Mutating a nanobody against a Chengkuizengella DUF1572 domain-containing protein

The target is a DUF1572 domain-containing protein from Chengkuizengella.

Target sequence: MGKHYLETVIQNFEGLKSLGERAIIQVDESHINFSENENSNSVSIIVKHLHGNMKSRWEHFLEVDGESSGRNRDSEFEGSIHTKEELFSIWNEGWDFVFNAIHNLEENDLNKIITIRSQPLTVIQAIQRQVSHYSYHVGQIVYLSKLLSSSWDSLSIPKGKSKEFNKRMMNKNT

Starting nanobody, numbered sequentially: EVQLVESGGGLVQAGGSLRLSCVASGISIRHFSLAWYRQPPGNERDWVATISTDVTFSADSVKGRFTVSRDNAKNTLYLQMNSLEPEDTATYYCWDYINRIWGQGTLVTVSS

Computed backbone of the complex, before any changes:
């Protein structure tokens, strides 16, 4: 159970990273800092928020509180990223913290207790918390990227093609 | 301990091709993003190309000529350089985003 759980978590995070970056690559560089109003976040801000969270939760994962003293939450929502190269650098560094931590886990680590803001949780609970959190923000990225793109390549089933897609999947199962 | 070792540099005539390799140890390149940078003589390091999970992207100056790829079984990042120009003369470095380390570099010299 534990080894299979860890493999499944890796696949989930790979899927989330893949989905987000396939969306981000389709956004014009001139739009990566666009926000509709002061209450909404740009693609760049969401990526900075993800990076800050990923670093805080996963760097030194078993050793320090998940809200370590090095995190600057306010800077995650300030400043701008000027190029897509910078955006992907921050995106990739964030995800690399996640994969480094998960890659270094063993089955017997899953029952260990860690803390986030001094609140205890198991390693499994911490992982699942981050799966939900990253799914939420990747969903925001996909929605916003589609809204901002001048042309859009579908990440799954092309609009209006669900019958053709379902037919192919049924044939694969026969 | 994480290490990156570049190889494949050398002297090549303009219009020629080279393939650079960056062998990683201590990390799995399947899950980690790596980048190629280059440092022309007397200049700062410039970004060349990055490989993420499902996307690659590169600087405008090399787009269409350079291709980044990886072989997860060999834990190796590649840079295929085609249609080389004298301006591509530089030391090429592999970069690891999380550990913030460079390889030793491999020199590419493009003669006209």
């Amino acid at each position: 159970m534990g080894k299979h759980y860890l493999e499944t978590v890796i696949q989930n995070f790979e899927g989330l990273k893949s989905l987000g970056e396939r969306a981000i690559i389709q956004v014009d560089e001139s739009h990566i800092n666009f926000s509709e109003n002061e209450n909404s976040n740009s693609v760049s801000i969401i990526v900075k928020h993800l990076h800050g969270n990923m670093k805080s939760r996963w760097e030194h994962f078993l050793e320090v509180d998940g809200e370590s003293s090095g995190r600057n939450r306010d800077s995650e929502f300030e400043g701008s990223i000027h190029t897509k190269e910078e955006l992907f650098s921050i995106w990739n560094e964030g995800w690399d913290f996640v994969f480094n931590a998960i890659h270094n886990l063993e089955e017997n680590d899953l029952n260990k207790i860690i803390t986030i803001r001094s609140q205890p949780l198991t390693v499994i609970q911490a992982i699942q918390r981050q799966v939900s959190h990253y799914s939420y923000h990747v969903g925001q990225i996909v929605y916003l990227s589609k809204l901002l793109s001048s042309s859009w390549d579908s990440l799954s089933i092309p609009k209006g093609k669900s019958k053709e897609f379902n037919k192919r999947m049924m044939n694969k199962n026969t | 301990e994480v290490q990156l070792v570049e190889s494949g540099g050398g002297l090549v005539q303009a219009g020629g091709s080279l393939r650079l390799s960056c062998v990683a140890s201590g990390i799995s390149i399947r899950h980690f993003s790596l980048a190629w940078y280059r440092q022309p003589p007397g200049n700062e390091r410039d970004w060349v190309a990055t490989i993420s999970t499902d996307v690659t992207f590169s600087a405008d100056s090399v787009k269409g000529r350079f291709t980044v790829s990886r072989d997860n079984a060999k834990n190796t990042l590649y840079l295929q350089m085609n249609s080389l120009e004298p301006e591509d003369t530089a030391t090429y470095y592999c970069w690891d985003y999380i550990n913030r380390i460079w390889g030793q570099g491999t020199l590419v010299t493009v003669s006209s």

Every structure and every effect on binding described here is computed, not measured.

The first round tries F32R+S33R in CDR1, and computed binding goes down. In the starting design, Phe32 lies against target Asp96 and Asn100, while Ser33 hydrogen-bonds to target Lys17 and Asn92. The variant cannot be placed reliably, so crowding by the arginines is only a guess. The starting design remains the baseline.

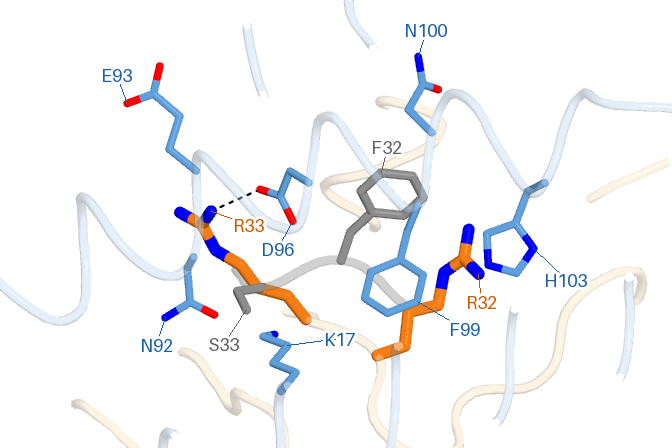
F32R+S33R near target Lys17, Asn92, Asp96 and Asn100, with old side chains gray, new ones orange and target residues blue. Throughout, dashed lines are the polar contacts of just the one model drawn; the text goes by what most predictions agree on, which may be fewer bonds.

V55H, in CDR2, scores below the baseline. Val55 sits among target Glu21, Arg22, Ile25 and Phe88, with a backbone hydrogen bond to Glu21. Histidine yields no trustworthy pose, and may be too large and polar for this partly greasy spot.

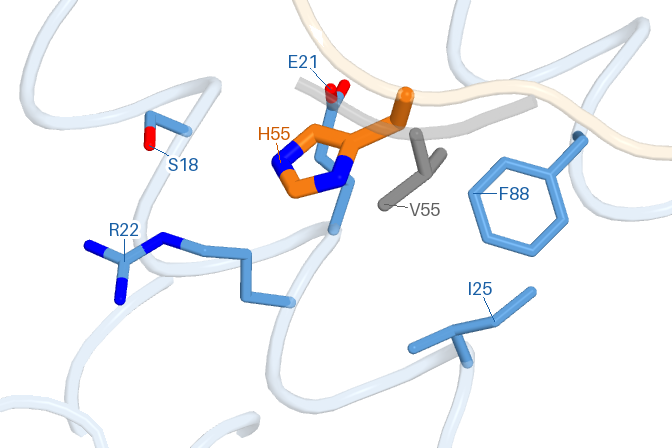
V55H overlaid on the baseline pose, beside target Glu21, Arg22, Ile25 and Phe88.

F57Y+Y97D is predicted to destabilize the complex. Phe57 in CDR2 covers target Ile25, Glu85 and Phe88, and Tyr97 in CDR3 rests on target Ser89. The new contacts are uncertain; either a buried hydroxyl or an extra carboxylate near this acidic surface could be responsible.

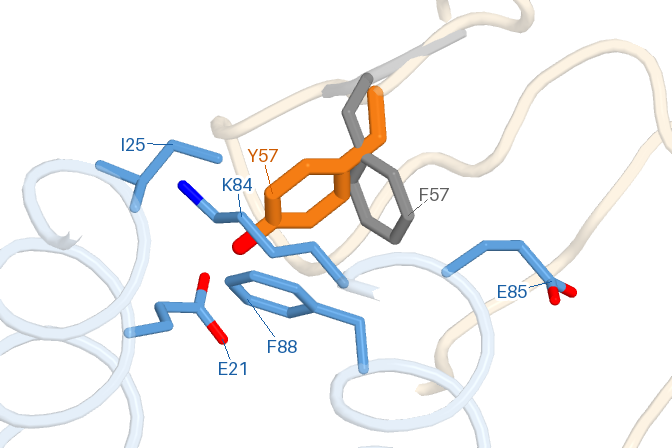
F57Y overlaid on the baseline pose, near target Ile25, Glu85 and Phe88.

With V55R, the modelled interface deteriorates. Arginine could in principle pair with target Glu21, but no dependable arrangement emerges. As with histidine, the likely problem is replacing a compact hydrophobic group beside target Ile25 and Phe88.

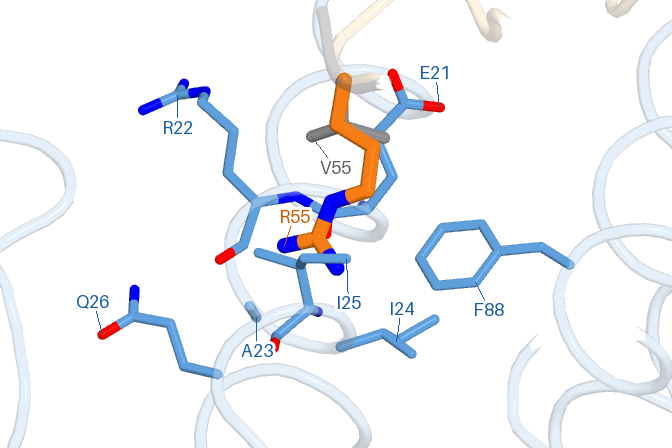
V55R on the baseline pose, among target Glu21, Arg22, Ile25 and Phe88.

H31Y+F57L sends computed binding sharply up and becomes the baseline. In CDR1, Tyr31 gives up the histidine's hydrogen bond to target Glu14, but keeps the packing against Ile10, Glu14 and Phe99 and also reaches His103. Leu57 stays on target Ile25 and Phe88, trading Glu85 for Lys84. Broader aromatic coverage and a better-fitting aliphatic group are both plausible, though their contributions cannot be separated.

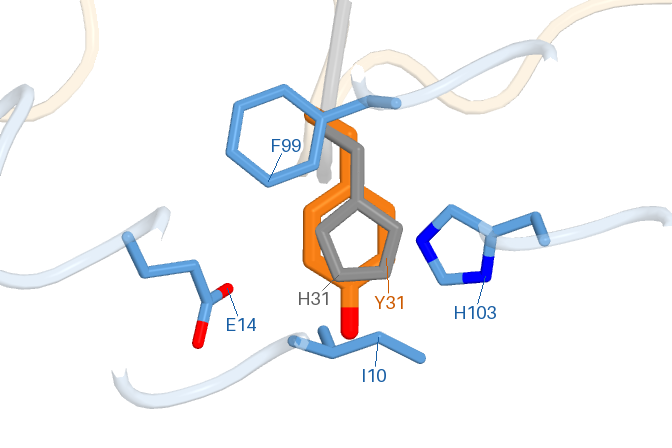
H31Y with target Ile10, Glu14, Phe99 and His103.

F32L+S33D scores far below this baseline, with no reliable placement. Phe32 spans target Asp96, Phe99 and Asn100 at this stage, a surface leucine may cover poorly. Asp33, though it might pair with target Lys17, would also bring negative charge near target Asp96.

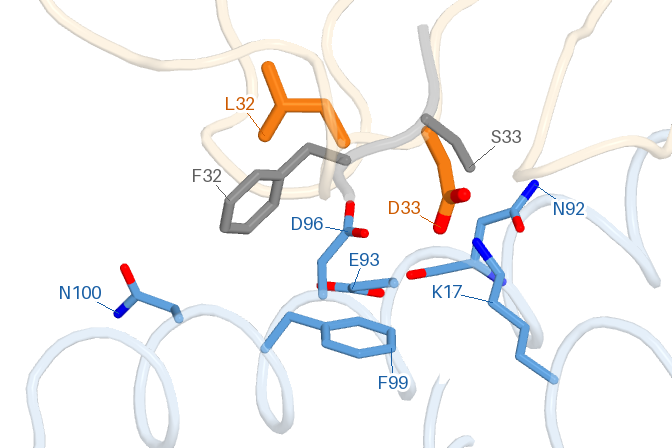
F32L+S33D on the baseline pose, with target Lys17, Asn92, Asp96 and Phe99.

N99R, in CDR3, is predicted to stabilize the complex and is kept. The binder's Asn99 has no consistent partner, whereas arginine hydrogen-bonds to target Asn100. The longer side chain probably bridges a gap that asparagine cannot.

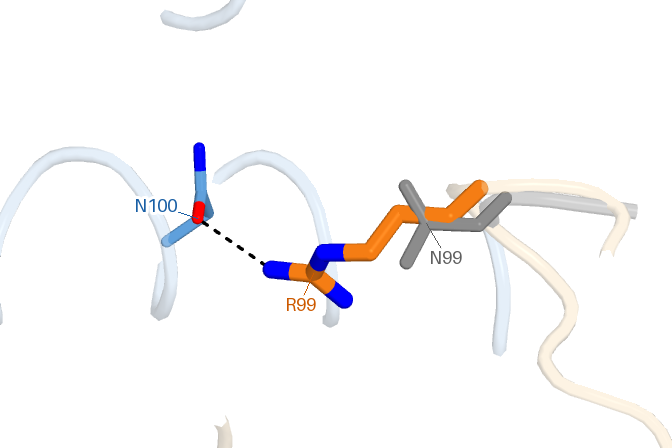
N99R and target Asn100.

Next comes F32Y+S52K, and computed binding drops steeply. Ser52 in CDR2 hydrogen-bonds to target Asn92, where lysine may not fit, while Tyr32 adds a hydroxyl to the ring lying on target Asp96, Phe99 and Asn100. The pose is too uncertain to show either effect.

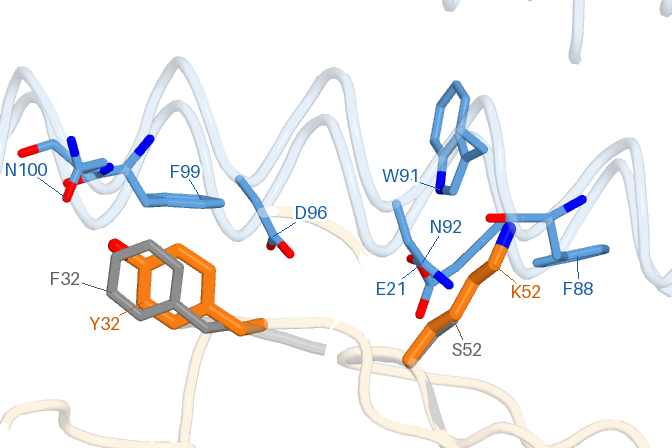
F32Y+S52K overlaid on the baseline pose, near target Asn92, Asp96, Phe99 and Asn100.

F32L+S52A is predicted to be very harmful. Leu32 loses target Phe99 and Asn100 and only grazes Asp96, and Ala52 lacks the hydroxyl that bonds to target Asn92. The binder's own Asp96 is no longer close to the target's Asp96, but any relief of repulsion apparently fails to compensate.

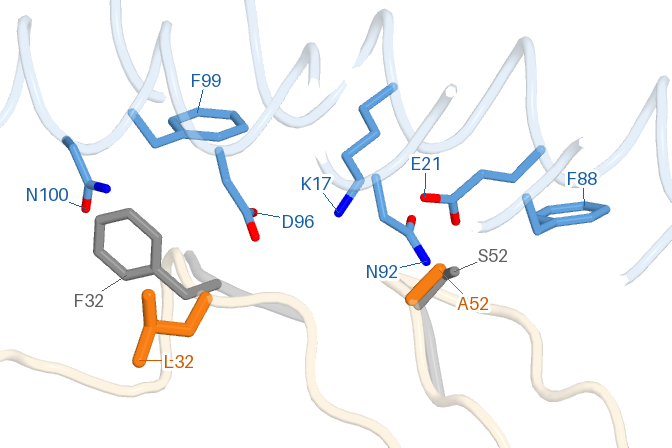
F32L+S52A with target Lys17, Glu21, Asn92, Asp96 and Phe99.

With I98L+R100K in CDR3, the modelled interface improves, and both mutations join the baseline. Leu98 retains the isoleucine's contacts with target Asp96 and Phe97 and adds Asn100. Lys100 preserves the arginine's salt bridge to target Glu93. The extra packing is the visible difference, but either mutation could supply the gain.

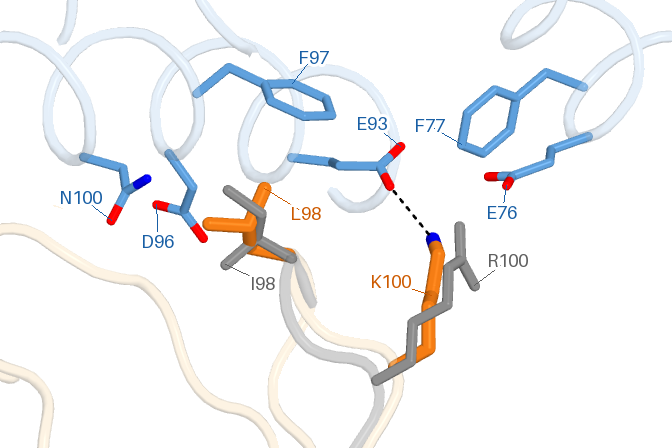
I98L+R100K beside target Glu93, Asp96, Phe97 and Asn100.

S33Y+S52R is predicted to destabilize the complex severely. Both serines hydrogen-bond to target Asn92, and Ser33 also bonds to target Lys17 and, through the backbone, Asp96. The variant finds no convincing pose, suggesting that this polar cluster cannot hold both bulky replacements.

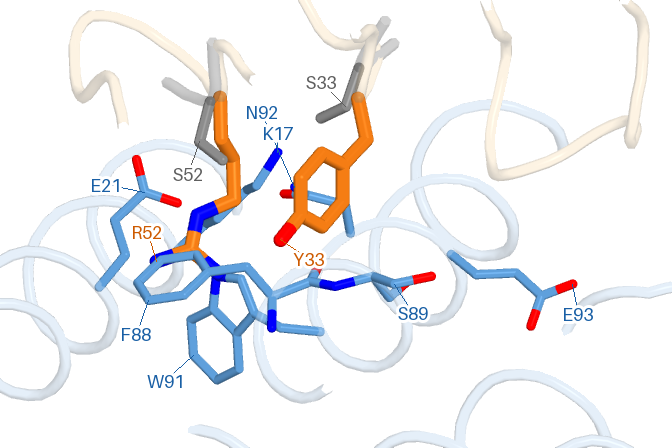
S33Y+S52R on the baseline pose, around target Lys17, Glu21, Phe88 and Asn92.

D54F, in CDR2, scores far below the baseline. Asp54 hydrogen-bonds to target Ser18 and lies against Ser18 and Arg22. Phenylalanine touches target Ser18 and Glu21 and keeps the backbone bond to Glu21, but loses the Ser18 hydrogen bond and the Arg22 contact. A hydrophobic ring seems a poor substitute for a carboxylate between a hydroxyl and a positive charge.

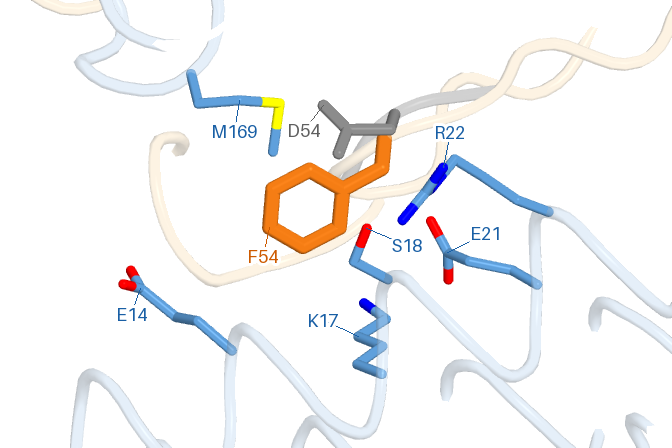
D54F near target Ser18, Glu21 and Arg22.

Under T53H+V55Q, the modelled interface deteriorates markedly. His53 keeps a backbone bond to target Glu21 but forfeits the threonine's hydrogen bond and packing with Lys17. Gln55 loses the valine's contact with target Phe88, and the intervening Asp54 no longer packs against target Ser18. This CDR2 turn appears to seat less well with the larger pair.

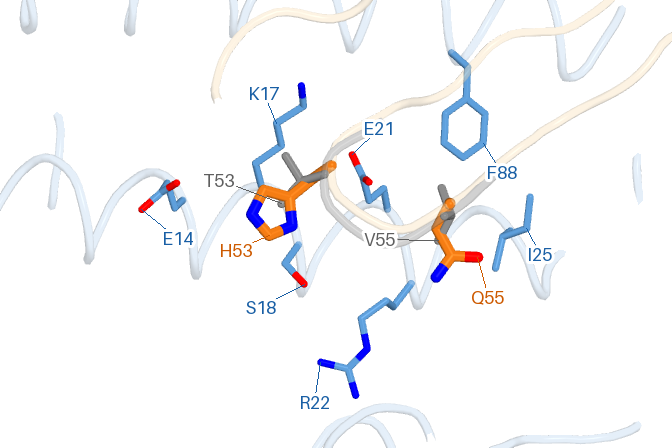
T53H+V55Q with target Lys17, Glu21, Ile25 and Phe88.

F32S+L98K brings computed binding down. Lys98 touches the same target residues as leucine, but Ser32 merely brushes target Asp96 and leaves Phe99 and Asn100. Binder Ser33 gains a hydrogen bond to target Asp96, while Tyr31 and Thr53 lose packing against target Glu14 and Lys17, respectively. The missing ring may loosen its neighbours, although the lysine could contribute too.

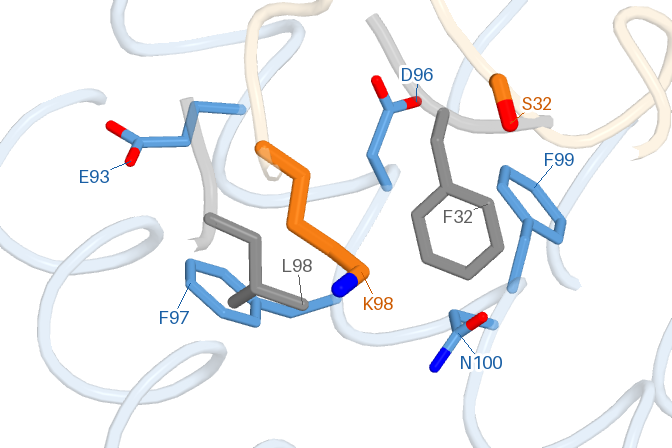
F32S+L98K beside target Asp96, Phe97, Phe99 and Asn100.

F32H is predicted to be harmless, scoring about level with the baseline, which keeps phenylalanine. Histidine loses target Asp96 but still lies against Phe99 and Asn100. A flat ring covering those residues may be enough, even a polar one.

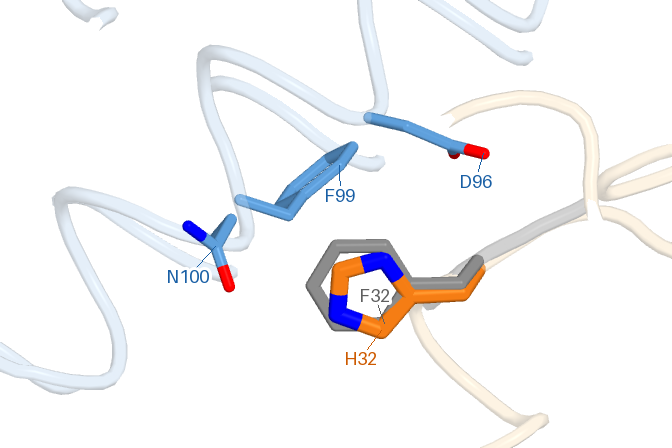
F32H with target Asp96, Phe99 and Asn100.

D54G is predicted to be harmful. The backbone bond to target Glu21 survives, but the aspartate's interactions with Ser18 and Arg22 vanish. Binder Ser52 picks up a hydrogen bond to target Glu21, and Thr53 settles against target Ser18, which may explain why glycine costs less than phenylalanine.

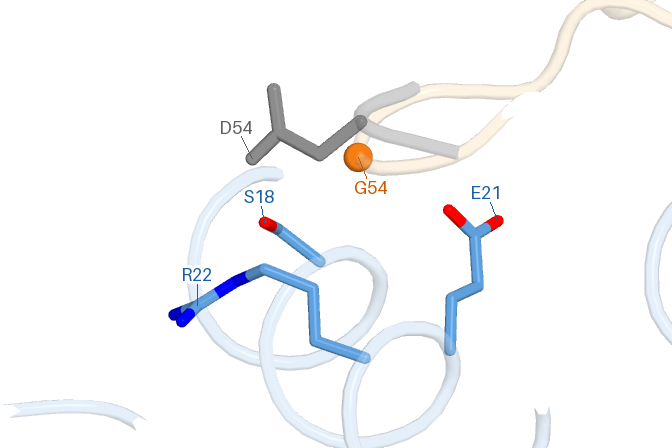
D54G beside target Ser18, Glu21 and Arg22.

D54E+Y97V scores below the baseline. Glu54 reproduces the aspartate's contacts, and Ser33 gains a hydrogen bond to target Asp96. However, Tyr97 by now spans target Ser89, Asn92 and Glu93, and valine reaches only Glu93. Lost coverage is a reasonable explanation, though a cost from the longer acid cannot be excluded.

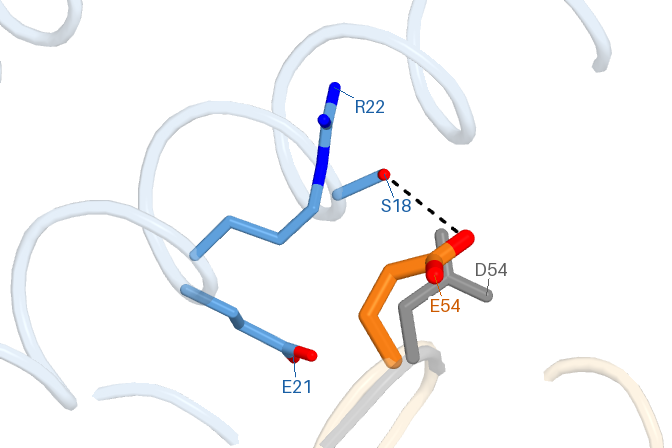
D54E with target Ser18, Glu21 and Arg22.

With S52H+Y97N, computed binding falls a long way. His52 keeps the hydrogen bond to target Asn92 and adds packing against Phe88 and Asn92, but Asn97 abandons the tyrosine's patch and scarcely reaches target Glu93. Binder Ser33 loses its hydrogen bond to target Lys17, Thr53 its packing there, and framework Tyr37 its bond to target Glu85. Such scattered losses suggest that the whole binding face shifts.

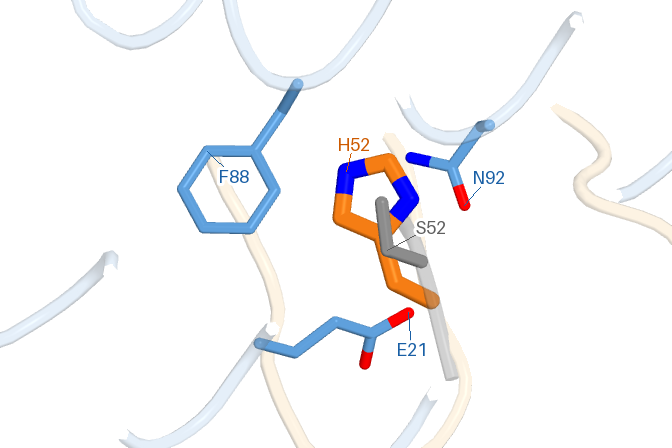
S52H near target Glu21, Phe88 and Asn92.

The best design carries H31Y+F57L+I98L+N99R+K-for-Arg mutation R100K. Its predicted binding is far above that of the start, and its interface is modelled with confidence.

Final sequence: EVQLVESGGGLVQAGGSLRLSCVASGISIRYFSLAWYRQPPGNERDWVATISTDVTLSADSVKGRFTVSRDNAKNTLYLQMNSLEPEDTATYYCWDYLRKIWGQGTLVTVSS

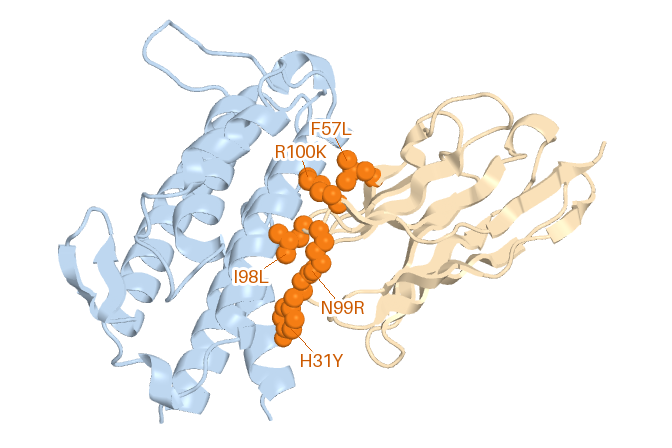
The whole final complex, with the target pale blue, the binder pale orange and side chains that differ from the start as orange spheres.

The predictions favor a binder that covers two hydrophobic patches on the target's helices and preserves the polar network between them. Around target Ile10, Phe99 and His103, they favor rings: Tyr31, and phenylalanine or histidine at binder position 32. Against target Ile25 and Phe88, they favor aliphatic Val55 and Leu57, although Leu57 is only tested together with Tyr31. Between the patches, the small hydroxyl side chains of Ser33, Ser52 and Thr53 serve target Lys17 and Asn92, and Asp54 suits target Ser18 and Arg22.

In CDR3, the preferred set is a broad Tyr97, Leu98 against target Phe97, Arg99 reaching target Asn100, and a positive charge at binder position 100 for target Glu93. Binder Arg30 pairs with target Glu14, and Tyr37 and Trp47 meet target Glu85, but their importance is untested. The clearest things to avoid are large polar residues at binder position 55 and a hydrophobic ring or no side chain at 54. On the weaker evidence of paired mutations, the predictions also discourage enlarging 33, 52 or 53, removing the hydroxyl at 52, and giving up the ring at 32 or 97.